Target, a pentatricopeptide repeat-containing protein from Solanum: MEKRISRKARTAYASLISLHTNLQNKDEVFRIWKEMKSIFRKVNDIEYSCIISSLLKQGEFGEAMNLYSEWEAVSVTKDTRIANLILAAYIKPK

Starting nanobody: QVQLVESGGGLVQAGGSLRLSCAASESSFRIYLMGWFRQAPGPEREFVATILRSSGVTYYRNSVKGRFTISRDNAKNTVYLQMNNMKPEDTAVYYCAALARNRSYPSDYKDYWGQGTQVTVSS

Predicted structure:
Amino acid sequence: MEKRISRKARTAYASLISLHTNLQNKDEVFRIWKEMKSIFRKVNDIEYSCIISSLLKQGEFGEAMNLYSEWEAVSVTKDTRIANLILAAYIKPK
Amino acid sequence: QVQLVESGGGLVQAGGSLRLSCAASESSFRIYLMGWFRQAPGPEREFVATILRSSGVTYYRNSVKGRFTISRDNAKNTVYLQMNNMKPEDTAVYYCAALARNRSYPSDYKDYWGQGTQVTVSS
Repeated sequence: MEKRISRKARTAYASLISLHTNLQNKDEVFRIWKEMKSIFRKVNDIEYSCIISSLLKQGEFGEAMNLYSEWEAVSVTKDTRIANLILAAYIKPK
Repeated sequence: QVQLVESGGGLVQAGGSLRLSCAASESSFRIYLMGWFRQAPGPEREFVATILRSSGVTYYRNSVKGRFTISRDNAKNTVYLQMNNMKPEDTAVYYCAALARNRSYPSDYKDYWGQGTQVTVSS
């Protein structure tokens, strides 16, 4: 029950991040992210991937790099998919 | 500021090999990745290879994958590009690039570029 409720809440936050990403509401994306971090004891790789992808889509490369650096400092899995998000964004023509 | 100095360019015959080096010097900056871009006669620089400083994750342009290898020496703040089985289409000016942030300014990430080194592949 508690695990199922936590999963539903994480999905709801991911949906809100996606919504405000599509609306290009970067301040609201940051607010949702901060609220998510305050509610959940651990932020998983999936949630980091979600927020990093959102910020990259909004042209907020600097903030995405800050979150990447935060994730890299605490990650035990070393998920290369998150590194690949940063690399793909870096190599795009500007 | 971040200063990048390339070396190792030159003339090579098709099928040959060449190794580029790029040494970074910086004060008050943190470098997060380094890489190589190239510009042939034409309008745009194209991506070649990049490496994340911390994790060592690499990424390559498809046309150089398997022939080129990027590597790093974090102690020397240096990256290398080993170019094997070179082809005339590899002829270009090769630019070292770094993504870095001034440690005093959060989220202020910028690209820094070297002066370029000419690589010419002859038949």

The site was a largely helical surface. The target's F61, M65, A83, L87, Y90 and I91 offered nonpolar contacts, while its E63, N66, E72 and K94 offered polar ones. Numbering is sequential along each chain, with no antibody scheme; every target residue discussed lies between 61 and 94, and every binder residue outside that range. All structures and binding effects were computed, and none was tested experimentally. Each candidate was made from, and compared with, the best design so far, called the reference.

The first candidate, L33T, replaced a CDR1 leucine that rested against target Y90. Predicted binding came out far weaker than for the reference, and the edit was dropped. No reliable pose emerged, so new contacts could not be read. Threonine is shorter and more polar, and probably covered the aromatic ring poorly.

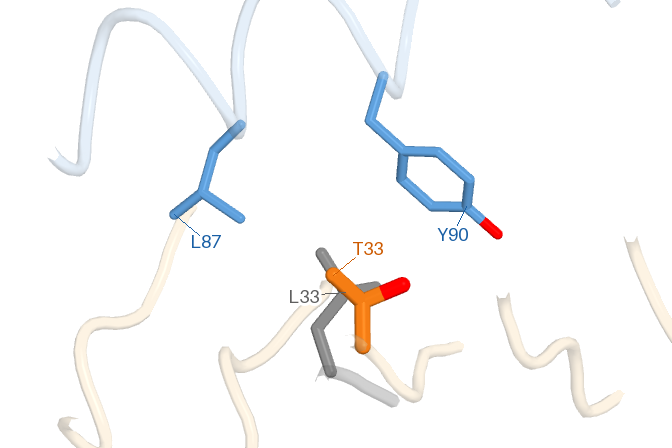
L33T beside target L87 and Y90, with the old side chain gray, the new one orange and target residues blue. The close-ups each come from a single predicted structure, whose polar contacts are dashed; the text goes by what most predictions agree on, which may be fewer bonds.

In Y32L+A97L+D111N, binder Y32 had touched target M65, A97 had grazed Y90, and D111 had met Y90 and formed a salt bridge with K94. The change decreased predicted affinity and was set aside. The pose was uncertain. Asparagine cannot form that salt bridge, but any of the edits could have been responsible.

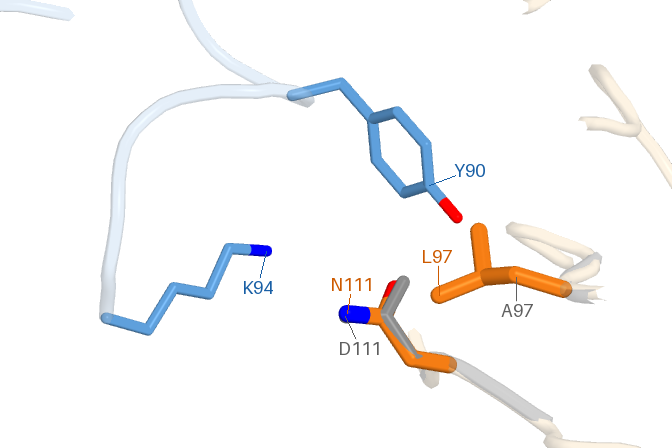
D111N and A97L near target Y90 and K94, with the variant laid onto the reference pose.

Y59R replaced a CDR2 tyrosine lying against target I91. In the model, binding was improved, and this became the reference. The arginine reached L87 and A88 as well as I91, and binder Y32 gained contact with target S69. The likely benefit was a long, flexible side chain lying along the helix, since it formed no salt bridge.

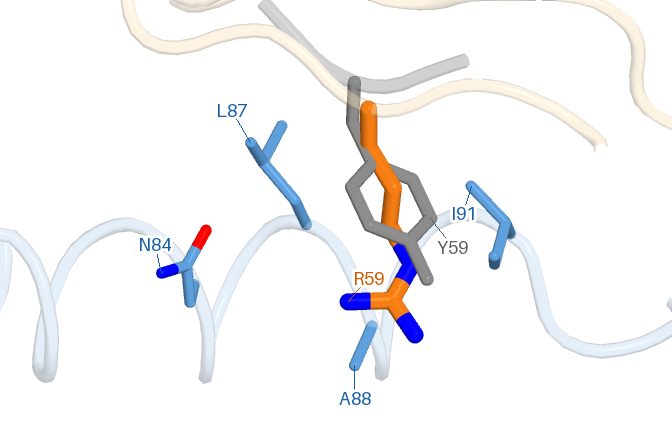
Y59R with target N84, L87, A88 and I91.

Next came L52F+S54T+L99F. Binder L52 had contacted target Y68, A83 and L87, S54 had hydrogen-bonded to E72, and L99 had sat against F61, M65 and Y90. Computed binding was weaker, so the reference stood. F52 added M65 and I86, while T54 kept the hydrogen bond and F99 the same partners. However, binder R30 lost a salt bridge with target E72, suggesting that added bulk displaced neighboring contacts.

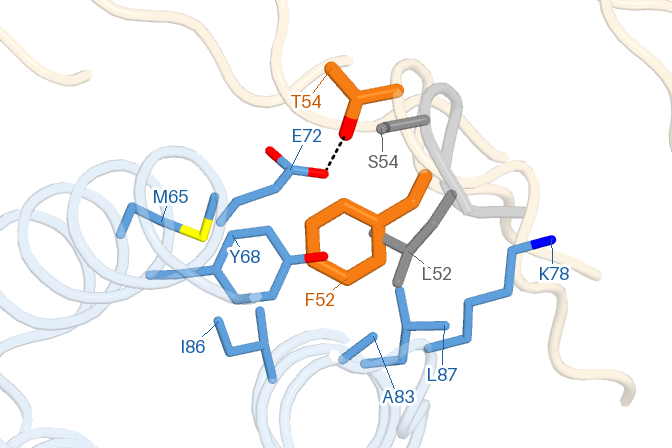
L52F and S54T among target M65, Y68, E72, A83, I86 and L87.

Y32L+R59F+L99F altered the binder's contacts with target M65, Y68 and S69 (from Y32), with L87, A88 and I91 (from R59), and with F61, M65 and Y90 (from L99). The change lowered expected affinity and was not kept. Both phenylalanines retained their predecessors' partners, but L32 touched only M65, and the R30 salt bridge disappeared again. L99F was common to both candidates that had lost it so far, though it was never tested alone.

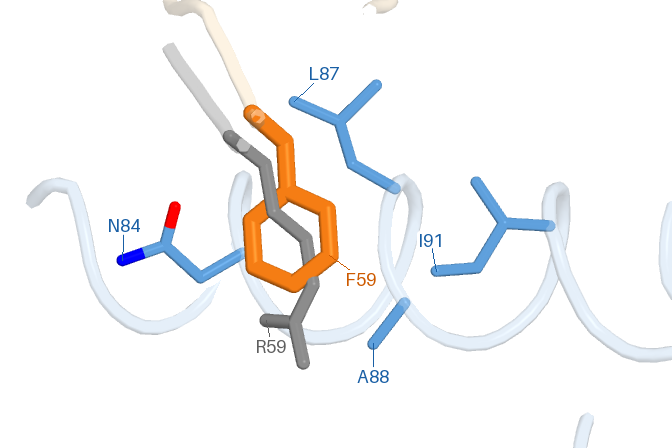
R59F with target N84, L87, A88 and I91.

T50D replaced a CDR2 threonine touching target L87. Modeled binding was impaired, and threonine stayed. The aspartate only brushed L87 and Y90. Binder R59 gained backbone hydrogen bonds, but framework residues F37 and F47 lost their contacts with target Y90 and I91. Placing a charge against this nonpolar patch was probably costly.

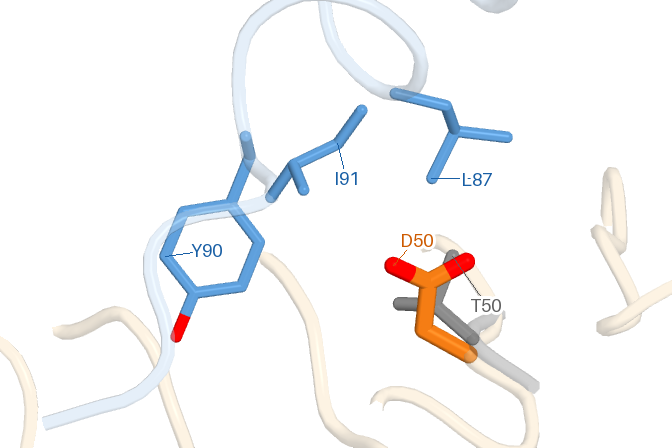
T50D facing target L87, Y90 and I91.

T50L+S55R+T58V changed that same threonine, along with S55 and T58, which had only marginal contact with target A83 and L87, respectively. Binding was predicted to be stronger, and all three edits entered the reference. L50 nestled against L87, Y90 and I91. R55 lay on W71 and hydrogen-bonded to the backbone of E72, S75 and T77, while V58 stayed peripheral. Fuller nonpolar packing and arginine's reach to backbone oxygens were both plausible contributors.

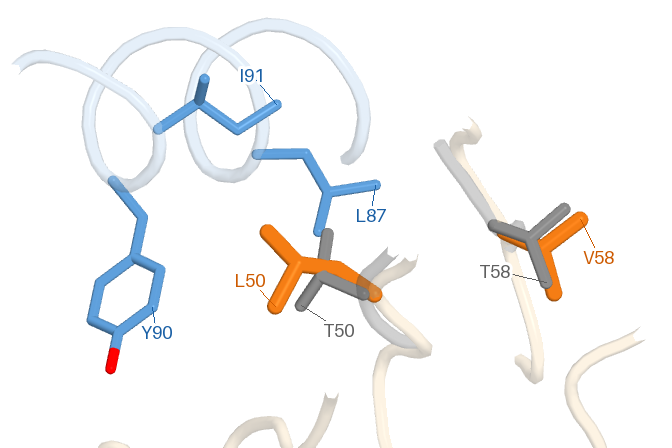
T50L and T58V near target L87, Y90 and I91.

In R59Y+L99V+Y109W, binder R59 had contacted target L87 and I91, and L99 had met F61, M65 and Y90. Y109 had covered G62, M65 and N66, hydrogen-bonding to the last. The change sharply decreased predicted affinity and was discarded. The model found no convincing pose. Undoing the helpful arginine and shortening L99 may both have hurt.

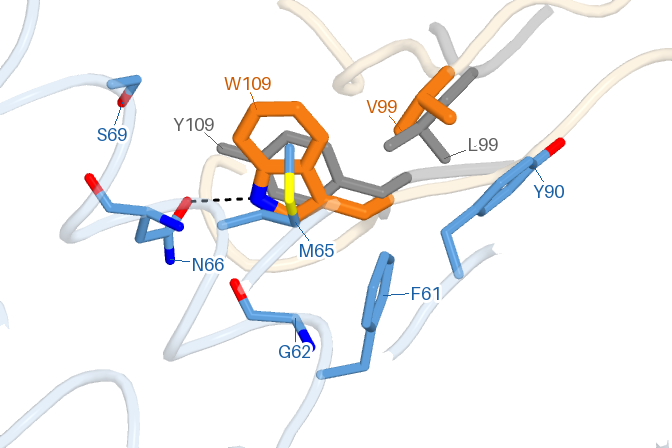
Y109W and L99V with target F61, G62, M65, N66 and Y90.

V57T+A98P+L99A replaced V57, which lay on target T80, A83 and L87, A98, which skimmed Y90, and again L99. Computed binding was severely impaired, with no dependable pose, and the reference remained. Alanine removed most of a nonpolar side chain, threonine added polarity and proline could have distorted CDR3, but their effects could not be separated.

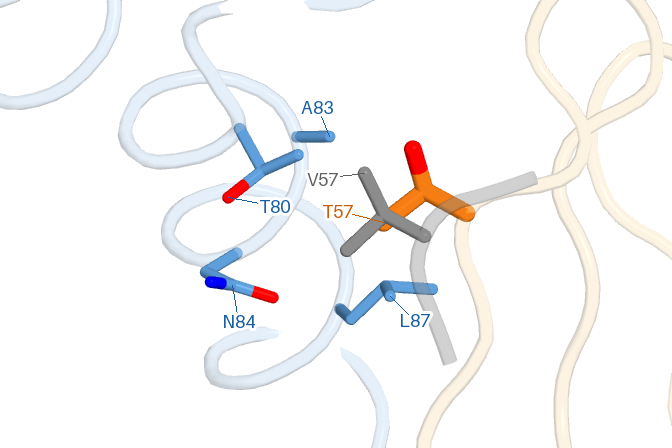
V57T beside target T80, A83, N84 and L87.

L50S replaced the leucine spanning target L87, Y90 and I91. Predicted binding came out weaker, so leucine was retained. Serine made only faint contact with L87, and binder D111 lost its hold on target Y90 and K94. This single edit supported the inference that nonpolar packing at position 50 mattered in its own right.

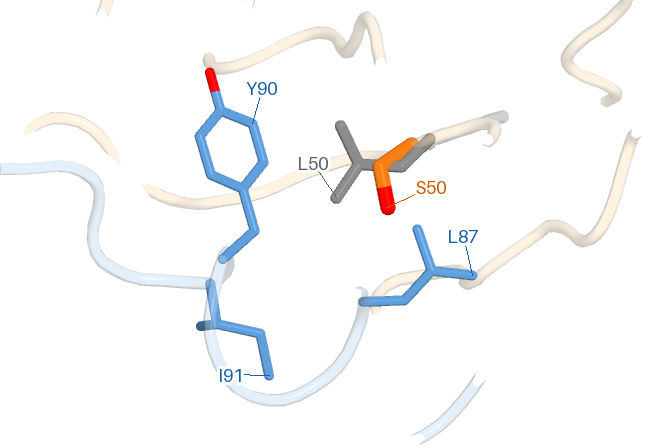
L50S opposite target L87, Y90 and I91.

Y32H+R55Y+Y109R changed the tyrosine on target M65, Y68 and S69, the arginine at W71 and the nearby backbone, and the tyrosine bonded to N66. Expected affinity fell steeply, and the candidate was dropped. Its placement was too uncertain to interpret. Tyrosine at 55 could hardly have reproduced arginine's spread of hydrogen bonds, though the other edits may also have contributed.

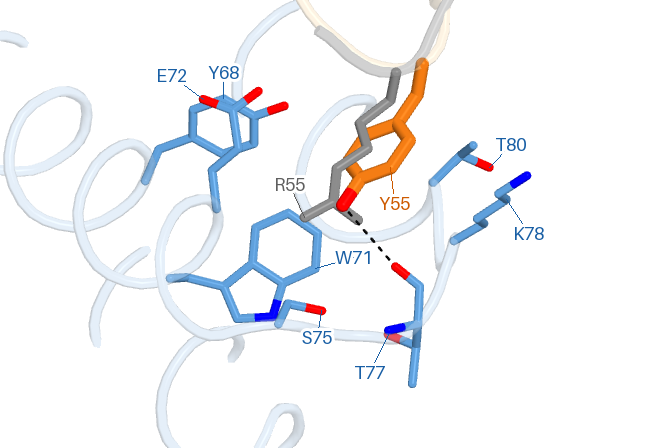
R55Y near target W71, E72, S75 and T77.

In L52R+S107F+D111R, binder L52 had rested on target Y68, A83 and L87, S107 had hydrogen-bonded to N66, and D111 had touched Y90 and paired with K94. Modeled binding was greatly impaired, leaving the reference in place. No trustworthy pose was found. Possible causes were a charge in a nonpolar spot at 52, a lost hydrogen bond at 107 and repulsion between R111 and target K94.

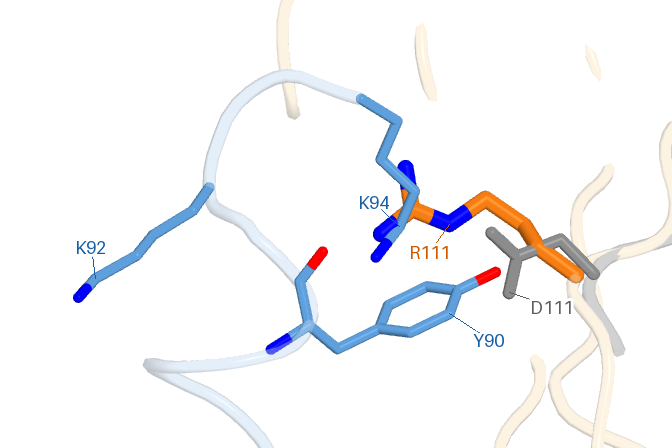
D111R near target Y90, K92 and K94, with the variant laid onto the reference pose.

Y32L+L52V+Y109W revisited the binder residues on target M65, Y68 and S69, on Y68, A83 and L87, and on G62, M65 and N66, respectively. Predicted binding was about equal to that of the reference, which was kept. L32 gave up S69 and V52 gave up A83, while W109 still covered G62 and M65 and hydrogen-bonded to N66. These substitutions apparently preserved enough of the chemistry, so Y32L and Y109W were unlikely to explain the earlier setbacks by themselves.

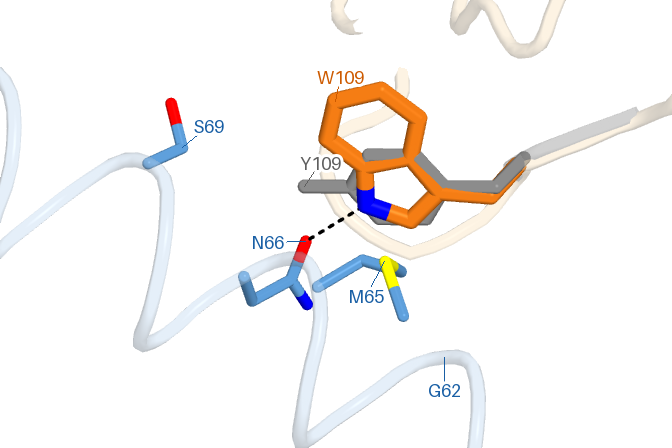
Y109W with target G62, M65, N66 and S69.

L33I+R53I+V57F changed L33, on target Y90, R53, which had no lasting target contact, and V57, on T80, A83 and L87. The change increased predicted affinity and gave a new reference. I33 touched both L87 and Y90, F57 added N84 to valine's partners, and I53 still made no steady contact. Broader coverage around L87 was the likely reason, although no edit was isolated.

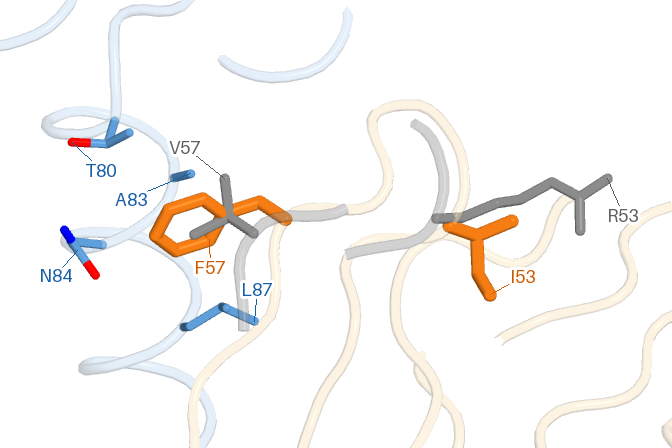
V57F and R53I, shown with target T80, A83, N84 and L87.

In L50W+S107N+D111V, binder L50 had filled the space by target L87, Y90 and I91, S107 had bonded to N66, and D111 by then only grazed Y90. Computed binding was heavily impaired, and the edits were discarded. The complex had no well-defined pose. Tryptophan may have been too large for a space that suited leucine, though the other edits could share the blame.

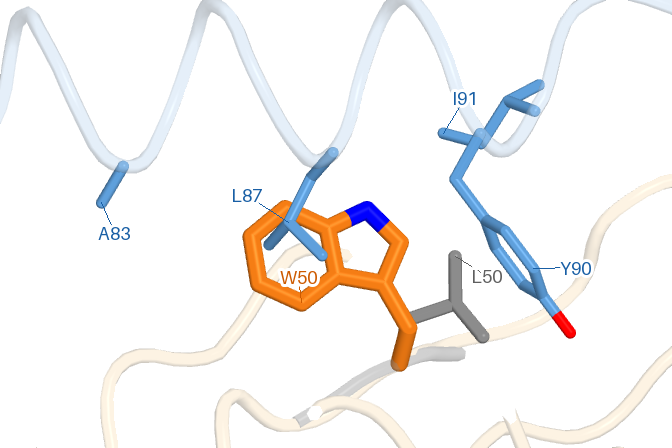
L50W near target A83, L87, Y90 and I91, with the variant laid onto the reference pose.

L52Y replaced the leucine against target Y68, A83 and L87. Binding was predicted to be weaker, so leucine stayed. The tyrosine reached I86 and hydrogen-bonded to the backbone of A83 and L87, but binder R30 and S54 lost their polar links to target E72, and R55 left W71. As with phenylalanine here, a ring seemed to gain local contacts at its neighbors' expense.

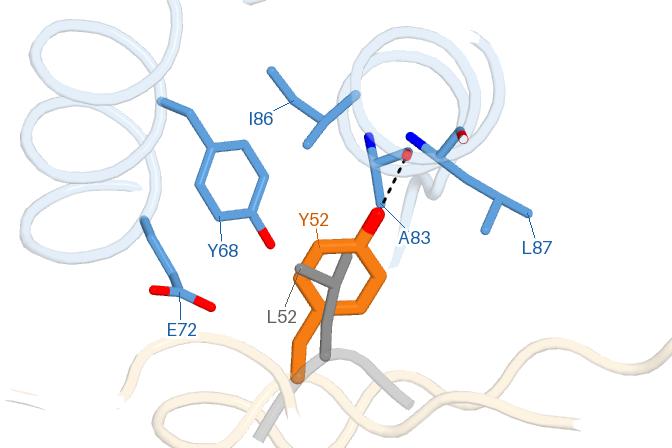
L52Y among target Y68, E72, A83, I86 and L87.

The best design overall carried L33I+T50L+R53I+S55R+V57F+T58V+Y59R. It had a confidently modeled interface and was predicted to bind far better than the starting nanobody.

Final design: QVQLVESGGGLVQAGGSLRLSCAASESSFRIYIMGWFRQAPGPEREFVALILISRGFVRYRNSVKGRFTISRDNAKNTVYLQMNNMKPEDTAVYYCAALARNRSYPSDYKDYWGQGTQVTVSS

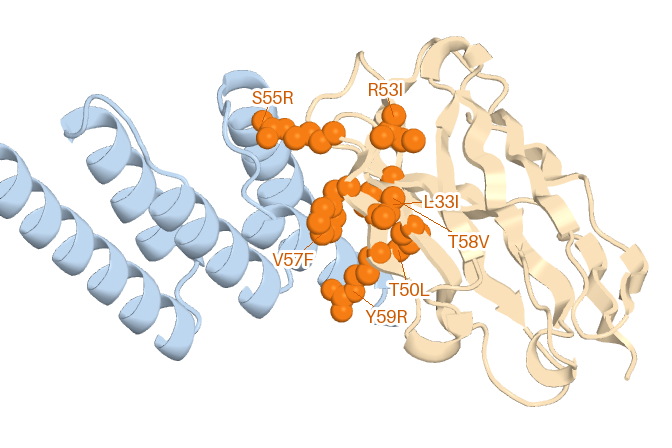
The final complex, with the target pale blue, the binder pale orange and side chains that differ from the start as orange spheres.

Against this target, the predictions favored well-fitted nonpolar coverage of L87, Y90 and I91. That meant leucine or isoleucine at binder position 33, leucine at 50 and 52, and phenylalanine at 57, supported by framework F37 and F47 and a long arginine at 59. Binder L99 and Y32 covered the adjoining patch around target M65. Polar contacts framed this core: binder R30 and S54 engaged target E72, R55 reached the nearby backbone, and S107 and Y109 bonded to N66.

The predictions disfavored threonine at 33, serine or aspartate at 50, and an aromatic ring at 52. Every candidate that replaced L99 also fared worse, though always with other edits present. Above all, the models favored additions that left the existing contacts with target E72 and N66 intact.